Fitting a nanobody to a helical face of OsmC

How does a binder grip a surface that is part oil and part charge? The site on the bacterial osmotically inducible protein OsmC is largely helical, and it sets aromatic and aliphatic side chains beside lysine, glutamate and histidine. A nanobody must cover the nonpolar patches with its three CDR loops while leaving the polar groups access to water or a hydrogen-bonding partner.

The target sequence is: MEMNITYKDGKKFIATCRKHEVIIDQPIDNDGKDEGATPPELFIASLGSCIGVYVLAYCKNAGIKTEGMTINVKWEKAKNPDRIGEIKVDIKLQEDVGKRKAALLKVAEHCLIHNTILHQPKMEIEISTLG

The starting nanobody is: QVQLQESGGGTVQPGGSLKLSCSAAPERSFMVIAMGWFRQAPGQEREFVAGIELYFAFPYYADSVKGRFTISRDNAMNAVYLQMNSVKAEDTAVYYCAAEAIDLEDDSKDSDIYWGQGTQVTVSS

The two are predicted to dock like this:
Amino acid sequence: MEMNITYKDGKKFIATCRKHEVIIDQPIDNDGKDEGATPPELFIASLGSCIGVYVLAYCKNAGIKTEGMTINVKWEKAKNPDRIGEIKVDIKLQEDVGKRKAALLKVAEHCLIHNTILHQPKMEIEISTLG
Amino acid sequence: QVQLQESGGGTVQPGGSLKLSCSAAPERSFMVIAMGWFRQAPGQEREFVAGIELYFAFPYYADSVKGRFTISRDNAMNAVYLQMNSVKAEDTAVYYCAAEAIDLEDDSKDSDIYWGQGTQVTVSS
């Protein structure tokens, strides 16, 4: 799996994966042009949508209606080090899920991004010269 | 429980190709989230070969098989396939399908691994 991220100008980057581009920027009050989401916002978006994919898969198999599903994610900063320290996820469905609520919560907690956060990936960073 | 059914094992010449298949039949309270292949040669520990996360189709491979083997999944996410190319004598083993699944009715477990019966792959002249 590969993604290319290219600096453009100011604080703007373009991420390219397959045929898709994502514009990454900063708000104007942080010397950006507000032309795309920030890196922390994209991290939260990836988590929320990953939960959505897993919840959607469960609901399809269980016969639960998914029209109008929303996922609201709130987060707070922490220090030592500076990081996202608290994330609260609220999943709303049109239909009362009843006894299946516990199963839905368990499914949400097993999405790929959630597991990646809980099971620290091995990371390696290299710097080279374009030549 | 998650029942796994392998097929496609057999004898193949060095440098040849073979395709393994595995289908999953989980009970209603189980959700399979990843599937893959392990192998065990006589006198050896069972070793990881390849796996795939089912909802984003993330494949991953042991170093010994990268570039030679390809794992894929069925669109219905009930089966996985292992395309074995450029096989070598050291690929001779019993190949086990594995599935990572969550038991939606068990609040004490995160996930567990379920195993197939195994299928023999023999690389010989």

Residues are numbered sequentially along each chain, not by an antibody scheme. Every structure and binding outcome here comes from a computer prediction, and none is measured. Each round makes substitutions in the template, meaning the best design so far, and is judged against it.

Problem. The binder's Asp110, in CDR3, only grazes the target's Lys106 and His110. Characterise the predicted effect of Asp110→His on binding.

Solution. Neutral: predicted binding is essentially unaltered, and the template stays. Histidine grazes the same residues, and although other binder residues add some packing, this position seems too peripheral for the lost charge to matter.

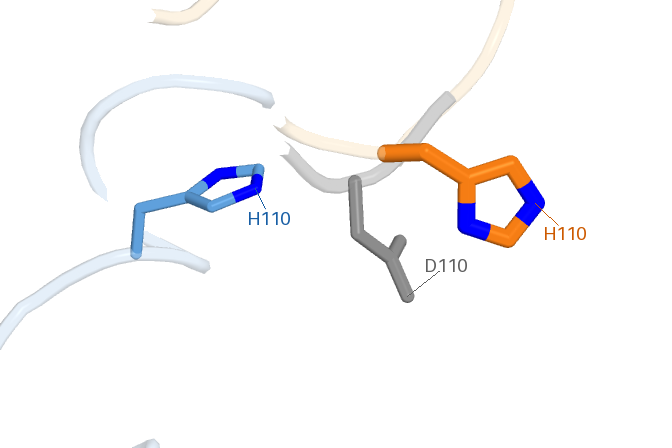
Asp110→His beside the target's His110, with the old side chain in gray, the new one in orange and target residues in blue. Each close-up shows one of several predicted models, with close polar atoms joined by dashes; only those that persist from model to model count as bonds in the text.

Problem. In the binder, Ile33 of CDR1 rests on the target's Tyr54, and Phe58 of CDR2 on its Met1 and Leu112. In CDR3, Asp106 has a backbone hydrogen bond with the target's Lys106, which the binder's Lys109 scarcely reaches. Does a variant with Ile33→Leu, Phe58→Leu, Asp106→Ser and Lys109→Asn gain or lose affinity?

Solution. It gains predicted affinity and becomes the template. Leu33 lies against the target's His110, Leu58 keeps only the contact with Met1, and Ser106 retains the backbone bond. Asn109 meets the target's His110 through both packing and a backbone hydrogen bond. Closer engagement of that histidine may help, as may removing a positive charge near the target's lysine, but no single substitution can take the credit.

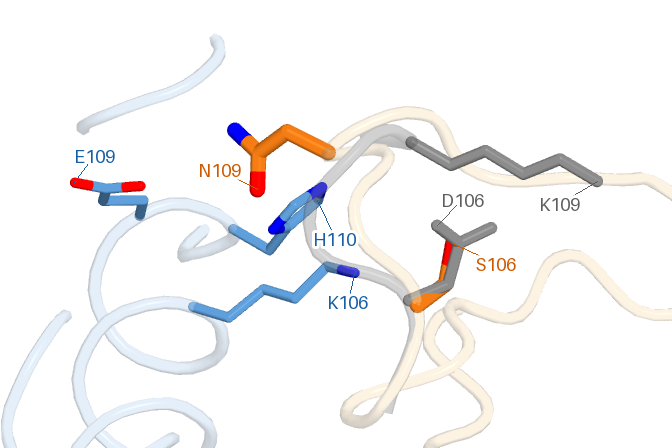
Lys109→Asn and Asp106→Ser with the target's Lys106, Glu109 and His110.

Problem. The binder's Ala101, in CDR3, has no lasting contact with the target. Does Ala101→Gly outperform the template?

Solution. No, they are predicted to perform alike, so alanine stays. Glycine makes no contact either. The binder's Asn109 picks up a hydrogen bond to the target's Glu109 while its Met31 and Tyr55 shed some packing, with no evident net effect.

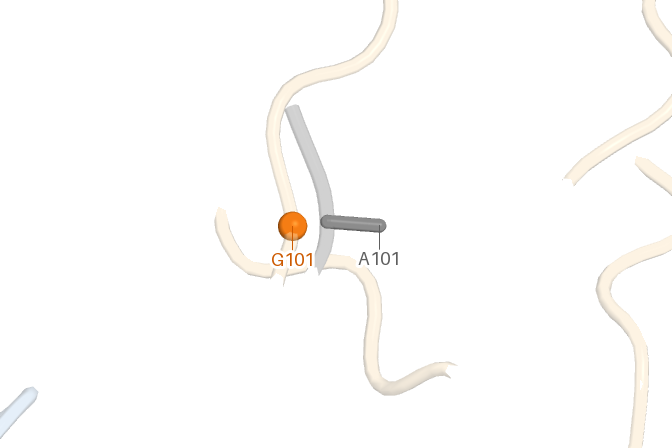
Ala101→Gly, with no target residue near enough to draw.

Problem. The binder's Ala34, in CDR1, also sits clear of the target. Rate Ala34→Ser: helps, hurts or neutral?

Solution. It helps in the prediction, and Ser34 joins the template. The contacts do not explain why: serine has no steady target partner, and the binder's Met31 and Tyr55 actually lose some packing. The hydroxyl might support the loops from within, but that is conjecture.

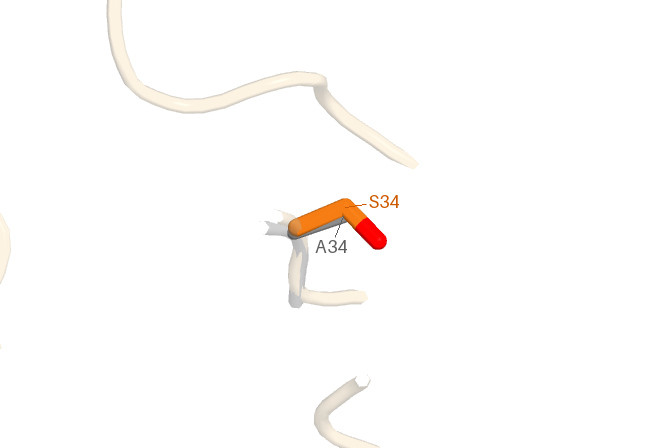
Ala34→Ser, with no target residue close enough to show.

Problem. The binder's Ile113, late in CDR3, holds no steady contact with the target. What would you expect Ile113→Leu to do to the strength of binding, if anything?

Solution. Probably nothing, according to the model, and the template is unchanged. Leucine likewise stays off the target, so exchanging these isomers offers the interface nothing new.

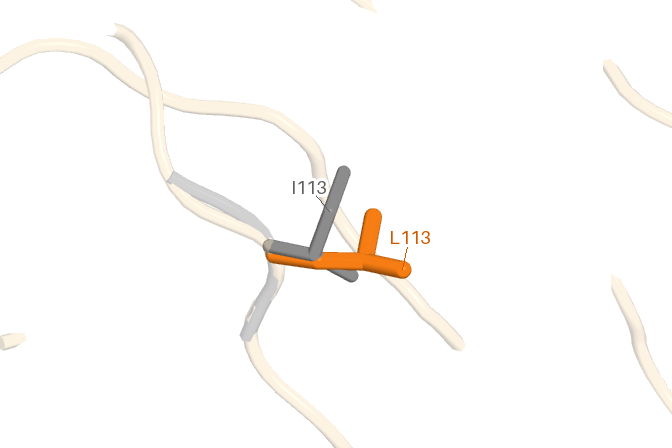
Ile113→Leu, with no target residue within drawing range.

Problem. The binder's Tyr55, in CDR2, covers the target's Tyr54 and Ala57, and its Leu104, in CDR3, nestles among the target's Tyr58, Ala103, Lys106 and Val107. The binder's Asp103 and Asn109 make backbone hydrogen bonds with the target's Lys106 and His110, respectively. Should we prioritize a variant with Tyr55→Ala, Asp103→Ser, Leu104→Phe and Asn109→Leu?

Solution. No, predicted binding falls, and we keep the template. Both backbone bonds survive, but Ala55 no longer reaches the target's Ala57 and Phe104 loses its Lys106. Leu109 leans on that lysine instead, and the binder's Met31 and Ile102 add packing. Losing the tyrosine ring or misfitting the leucine's niche could outweigh those gains, though this round cannot separate the causes.

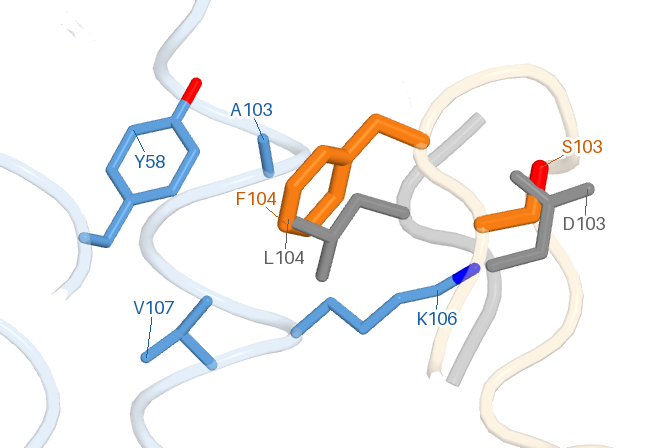
Leu104→Phe and Asp103→Ser with the target's Tyr58, Ala103, Lys106 and Val107.

Problem. The binder's Phe56, in CDR2, sits against the target's Cys50, Val53, Tyr54 and Leu112. Characterise the predicted effect of Phe56→Ser.

Solution. Strongly unfavourable: modelled binding suffers greatly, and phenylalanine stays. Serine does no more than brush the target's Leu112. A small polar group presumably leaves empty a nonpolar pocket that the ring fills well.

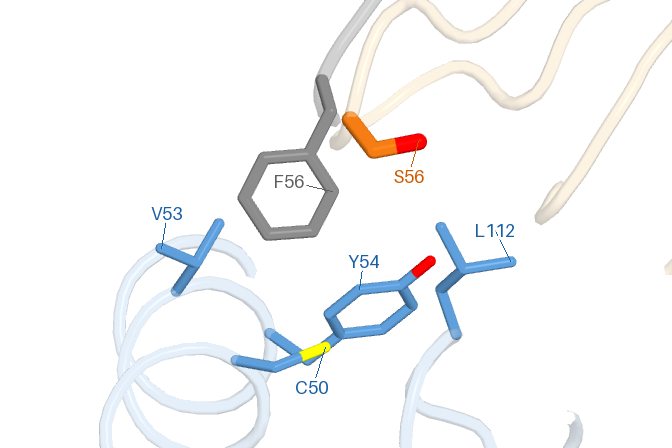
Phe56→Ser with the target's Cys50, Val53, Tyr54 and Leu112.

Problem. Return to the binder's Leu104, lodged among the target's Tyr58, Ala103, Lys106 and Val107. Does Leu104→Ile gain or lose affinity?

Solution. It loses predicted affinity, so leucine is retained. Isoleucine still touches the target's Tyr58 and Ala103 but lets go of Lys106 and Val107. The isomers are similar in bulk and hydrophobicity, so shape is the likely cause: isoleucine branches nearer the backbone and seems to fit this niche less well.

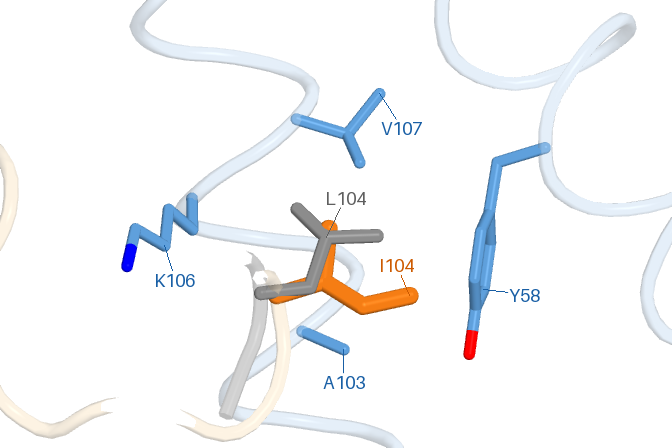
Leu104→Ile with the target's Tyr58, Ala103, Lys106 and Val107.

Problem. The binder's Tyr55 lies on the target's Tyr54 and Ala57, while its Pro59, also in CDR2, has no stable contact. Its Ile102, in CDR3, meets the target's Lys106 and His110, and its Leu104 fills the niche just described. Does a variant with Tyr55→Trp, Pro59→Tyr, Ile102→Trp and Leu104→Phe outperform the template?

Solution. No, it is predicted to underperform by a wide margin and is set aside. The model cannot place it on the target with confidence, so there are no new contacts to interpret. Every substitution adds bulk, which may crowd the interface, and losing proline may alter CDR2.

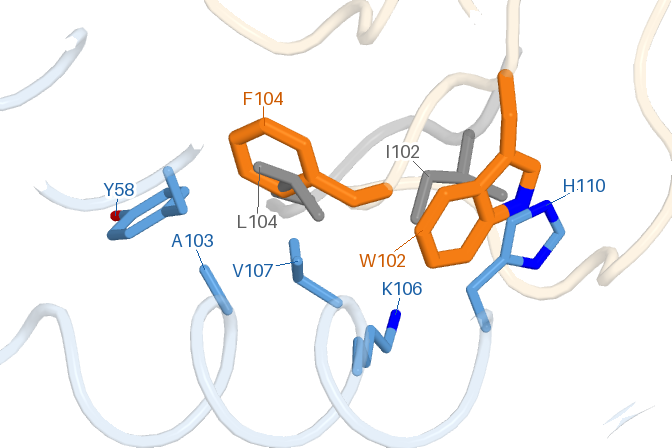
Leu104→Phe and Ile102→Trp with the target's Tyr58, Ala103, Lys106, Val107 and His110.

Problem. The binder's Met31, in CDR1, touches the target's Val107. Rate Met31→Phe: helps, hurts or neutral?

Solution. It helps predicted binding, and Phe31 enters the template. The ring keeps the target's Val107 and also reaches its Tyr54, Ala57 and Tyr58, bridging the two helical stretches. A broad, rigid ring probably covers this aromatic patch better than a slender, flexible methionine.

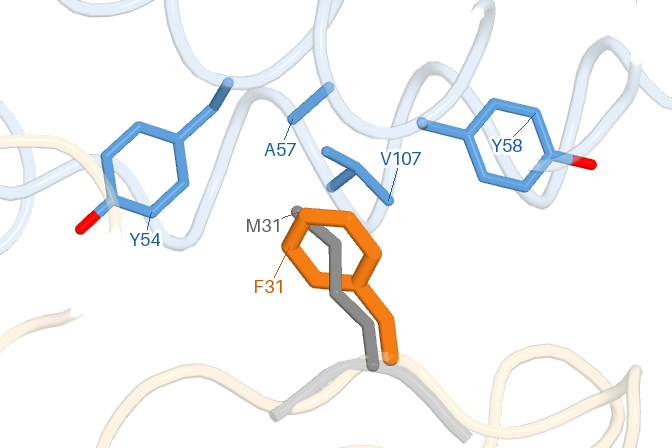
Met31→Phe with the target's Tyr54, Ala57, Tyr58 and Val107.

Problem. The binder's Phe31 now spans that patch, with Tyr55 on the target's Tyr54 and Ala57 and Leu104 in its niche by the target's Tyr58. The binder's Ser108, in CDR3, has a backbone hydrogen bond with the target's Lys106. What would you expect from Phe31→Trp, Tyr55→Ala, Leu104→Glu and Ser108→Tyr together?

Solution. The model expects much weaker binding, and the template stands. Trp31 trades the target's Tyr54 for Asn61, Ala55 loses Ala57, and Tyr108 keeps the backbone bond. Glu104 hydrogen-bonds to the target's Tyr58 but gives up Lys106 and Val107. A carboxylate in a largely nonpolar niche is a plausible cost, though the other substitutions may share the blame.

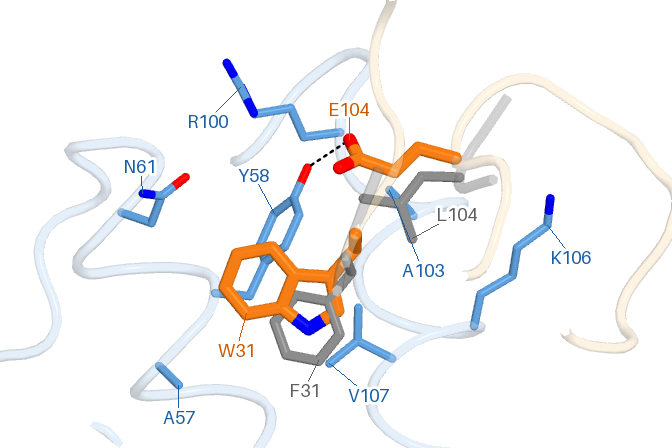
Phe31→Trp and Leu104→Glu with target residues including Ala57, Tyr58, Asn61, Ala103 and Val107.

Problem. The binder's Leu33 rests on the target's His110, and its Tyr55 on Tyr54 and Ala57. Its Ser108 and Asn109 make backbone bonds with the target's Lys106 and His110, respectively. Should we prioritize a variant with Leu33→Val, Tyr55→Met, Ser108→Asp and Asn109→Gly?

Solution. No, computed binding falls, and none is carried forward. Met55 keeps the tyrosine's partners and both backbone bonds persist, but Val33 leaves the target's His110 and merely skims Tyr54. The binder's Phe31 and Leu104 also lose some contact. Looser packing may be responsible, or a more flexible CDR3 with glycine in it.

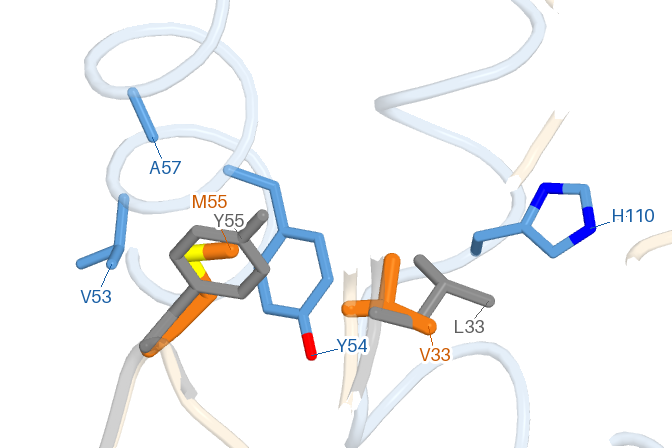
Tyr55→Met and Leu33→Val with the target's Val53, Tyr54, Ala57 and His110.

Problem. The binder's Phe30, in CDR1, has no persistent contact with the target. Characterise the predicted effect of Phe30→Ile.

Solution. Neutral: modelled binding is about the same, and the template remains. Isoleucine stays off the target too, suggesting that this position contributes little despite being next to the binder's Phe31.

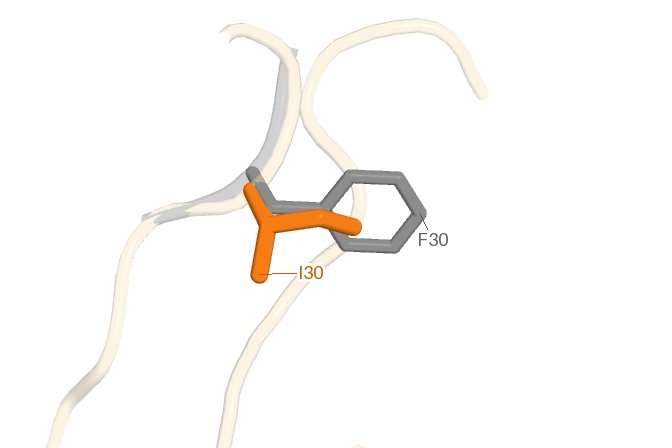
Phe30→Ile, with no target residue near enough to appear.

Problem. The binder's Phe56 occupies the pocket formed by the target's Cys50, Val53, Tyr54 and Leu112. Does Phe56→Trp gain or lose affinity?

Solution. It loses a great deal of predicted affinity, so Phe56 stays. Tryptophan touches the same residues and even adds a hydrogen bond to the target's Tyr54, so the contacts alone do not account for the drop. The larger indole may fit only with strain. Together with the serine result, this suggests a pocket selective for size as well as hydrophobicity.

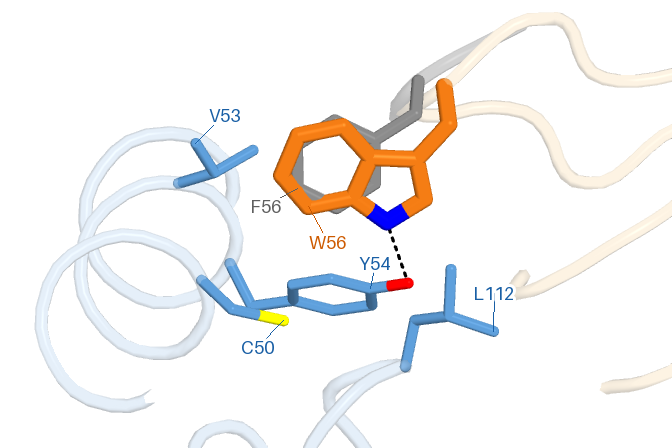
Phe56→Trp with the target's Cys50, Val53, Tyr54 and Leu112.

Problem. The binder's Glu105, in CDR3, lacks a steady target partner. Does Glu105→Asp outperform the template?

Solution. No, their predicted binding is alike, and glutamate is kept. Aspartate preserves the charge and also finds no partner, so the shorter chain apparently matters little.

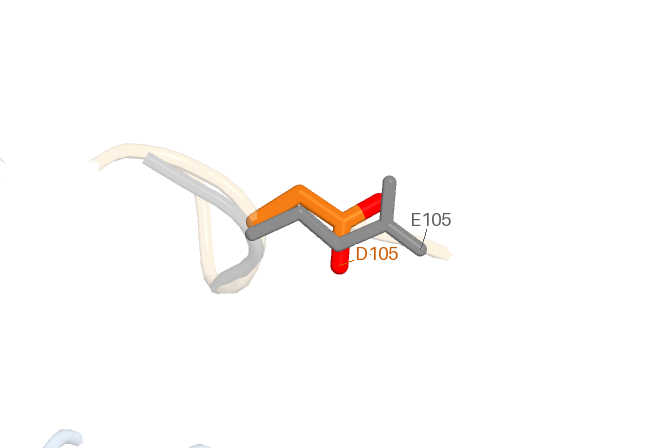
Glu105→Asp, with no target residue close enough to draw.

Problem. The binder's Ala101 still makes no lasting target contact, but the template has since acquired Ser34 and Phe31. Rate Ala101→Gly in this setting: helps, hurts or neutral?

Solution. Neutral again in the prediction, and alanine stays. Glycine remains off the target, with only minor shifts in packing elsewhere. The methyl group appears dispensable in both settings.

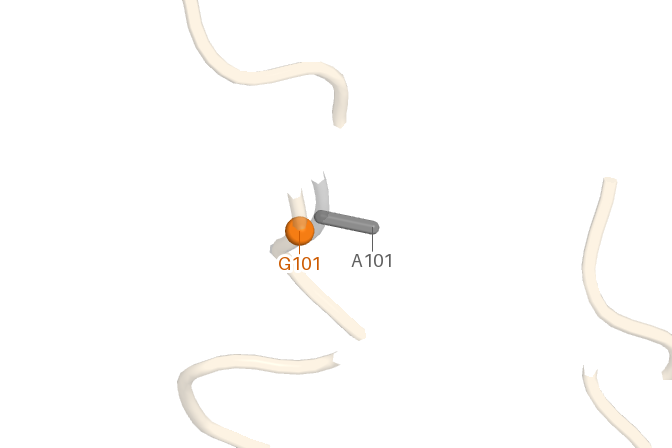
Ala101→Gly, with no target residue near enough to show.

Problem. The binder's Phe31 covers the target's Tyr54, Ala57, Tyr58 and Val107, and its Phe56 fills the pocket by the target's Cys50. Its Asp103 and Asn109 hold backbone bonds with the target's Lys106 and His110. What would you expect from Phe31→Tyr, Phe56→Leu, Asp103→Gln and Asn109→Ser?

Solution. Probably weaker binding, says the model, and the template holds. Tyr31 hydrogen-bonds to the backbone of the target's Tyr54 but loses Ala57, while Leu56 no longer reaches Cys50. Gln103 and Ser109 keep their backbone bonds. An underfilled pocket would agree with the other results at binder position 56, but it is not isolated here.

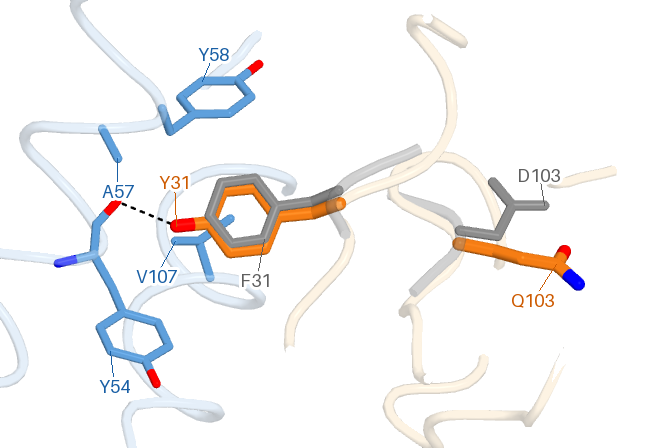
Phe31→Tyr and Asp103→Gln with the target's Tyr54, Ala57, Tyr58 and Val107.

The best design overall is therefore the template that emerges from Met31→Phe, which also carries Ile33→Leu, Ala34→Ser, Phe58→Leu, Asp106→Ser and Lys109→Asn. It is predicted to bind far better than the starting nanobody, although confidence in its interface is only moderate.

Its sequence is: QVQLQESGGGTVQPGGSLKLSCSAAPERSFFVLSMGWFRQAPGQEREFVAGIELYFALPYYADSVKGRFTISRDNAMNAVYLQMNSVKAEDTAVYYCAAEAIDLESDSNDSDIYWGQGTQVTVSS

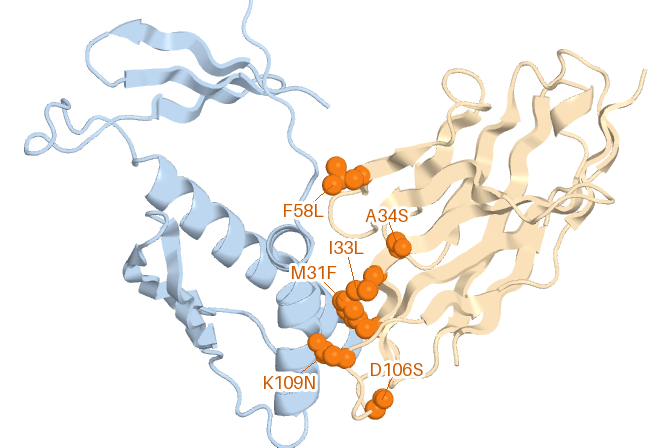
The whole final complex, with the target in pale blue, the binder in pale orange and the side chains that differ from the start as orange spheres.

What, then, does this target want? The predictions favor nonpolar side chains of closely matched shape at three binder positions: phenylalanine at 56 in the pocket of the target's Cys50, Val53, Tyr54 and Leu112; phenylalanine at 31 across its Tyr54, Ala57, Tyr58 and Val107; and leucine at 104 among its Tyr58, Ala103, Lys106 and Val107. With less direct evidence, they favor keeping the binder's Leu33, Tyr55 and Ile102 around these anchors, and serine at 34 helps for reasons unknown.

Binder positions 103, 106, 108 and 109 supply backbone hydrogen bonds with the target's Lys106 and His110 that survive varied side chains, while the substitutions tried at 30, 101, 105, 110 and 113 make little predicted difference. The predictions argue against serine or tryptophan at 56 and isoleucine at 104 and, more tentatively, against charge at 104 or several bulky additions at once. They give no reason to trade a well-fitted nonpolar side chain for an extra hydrogen bond.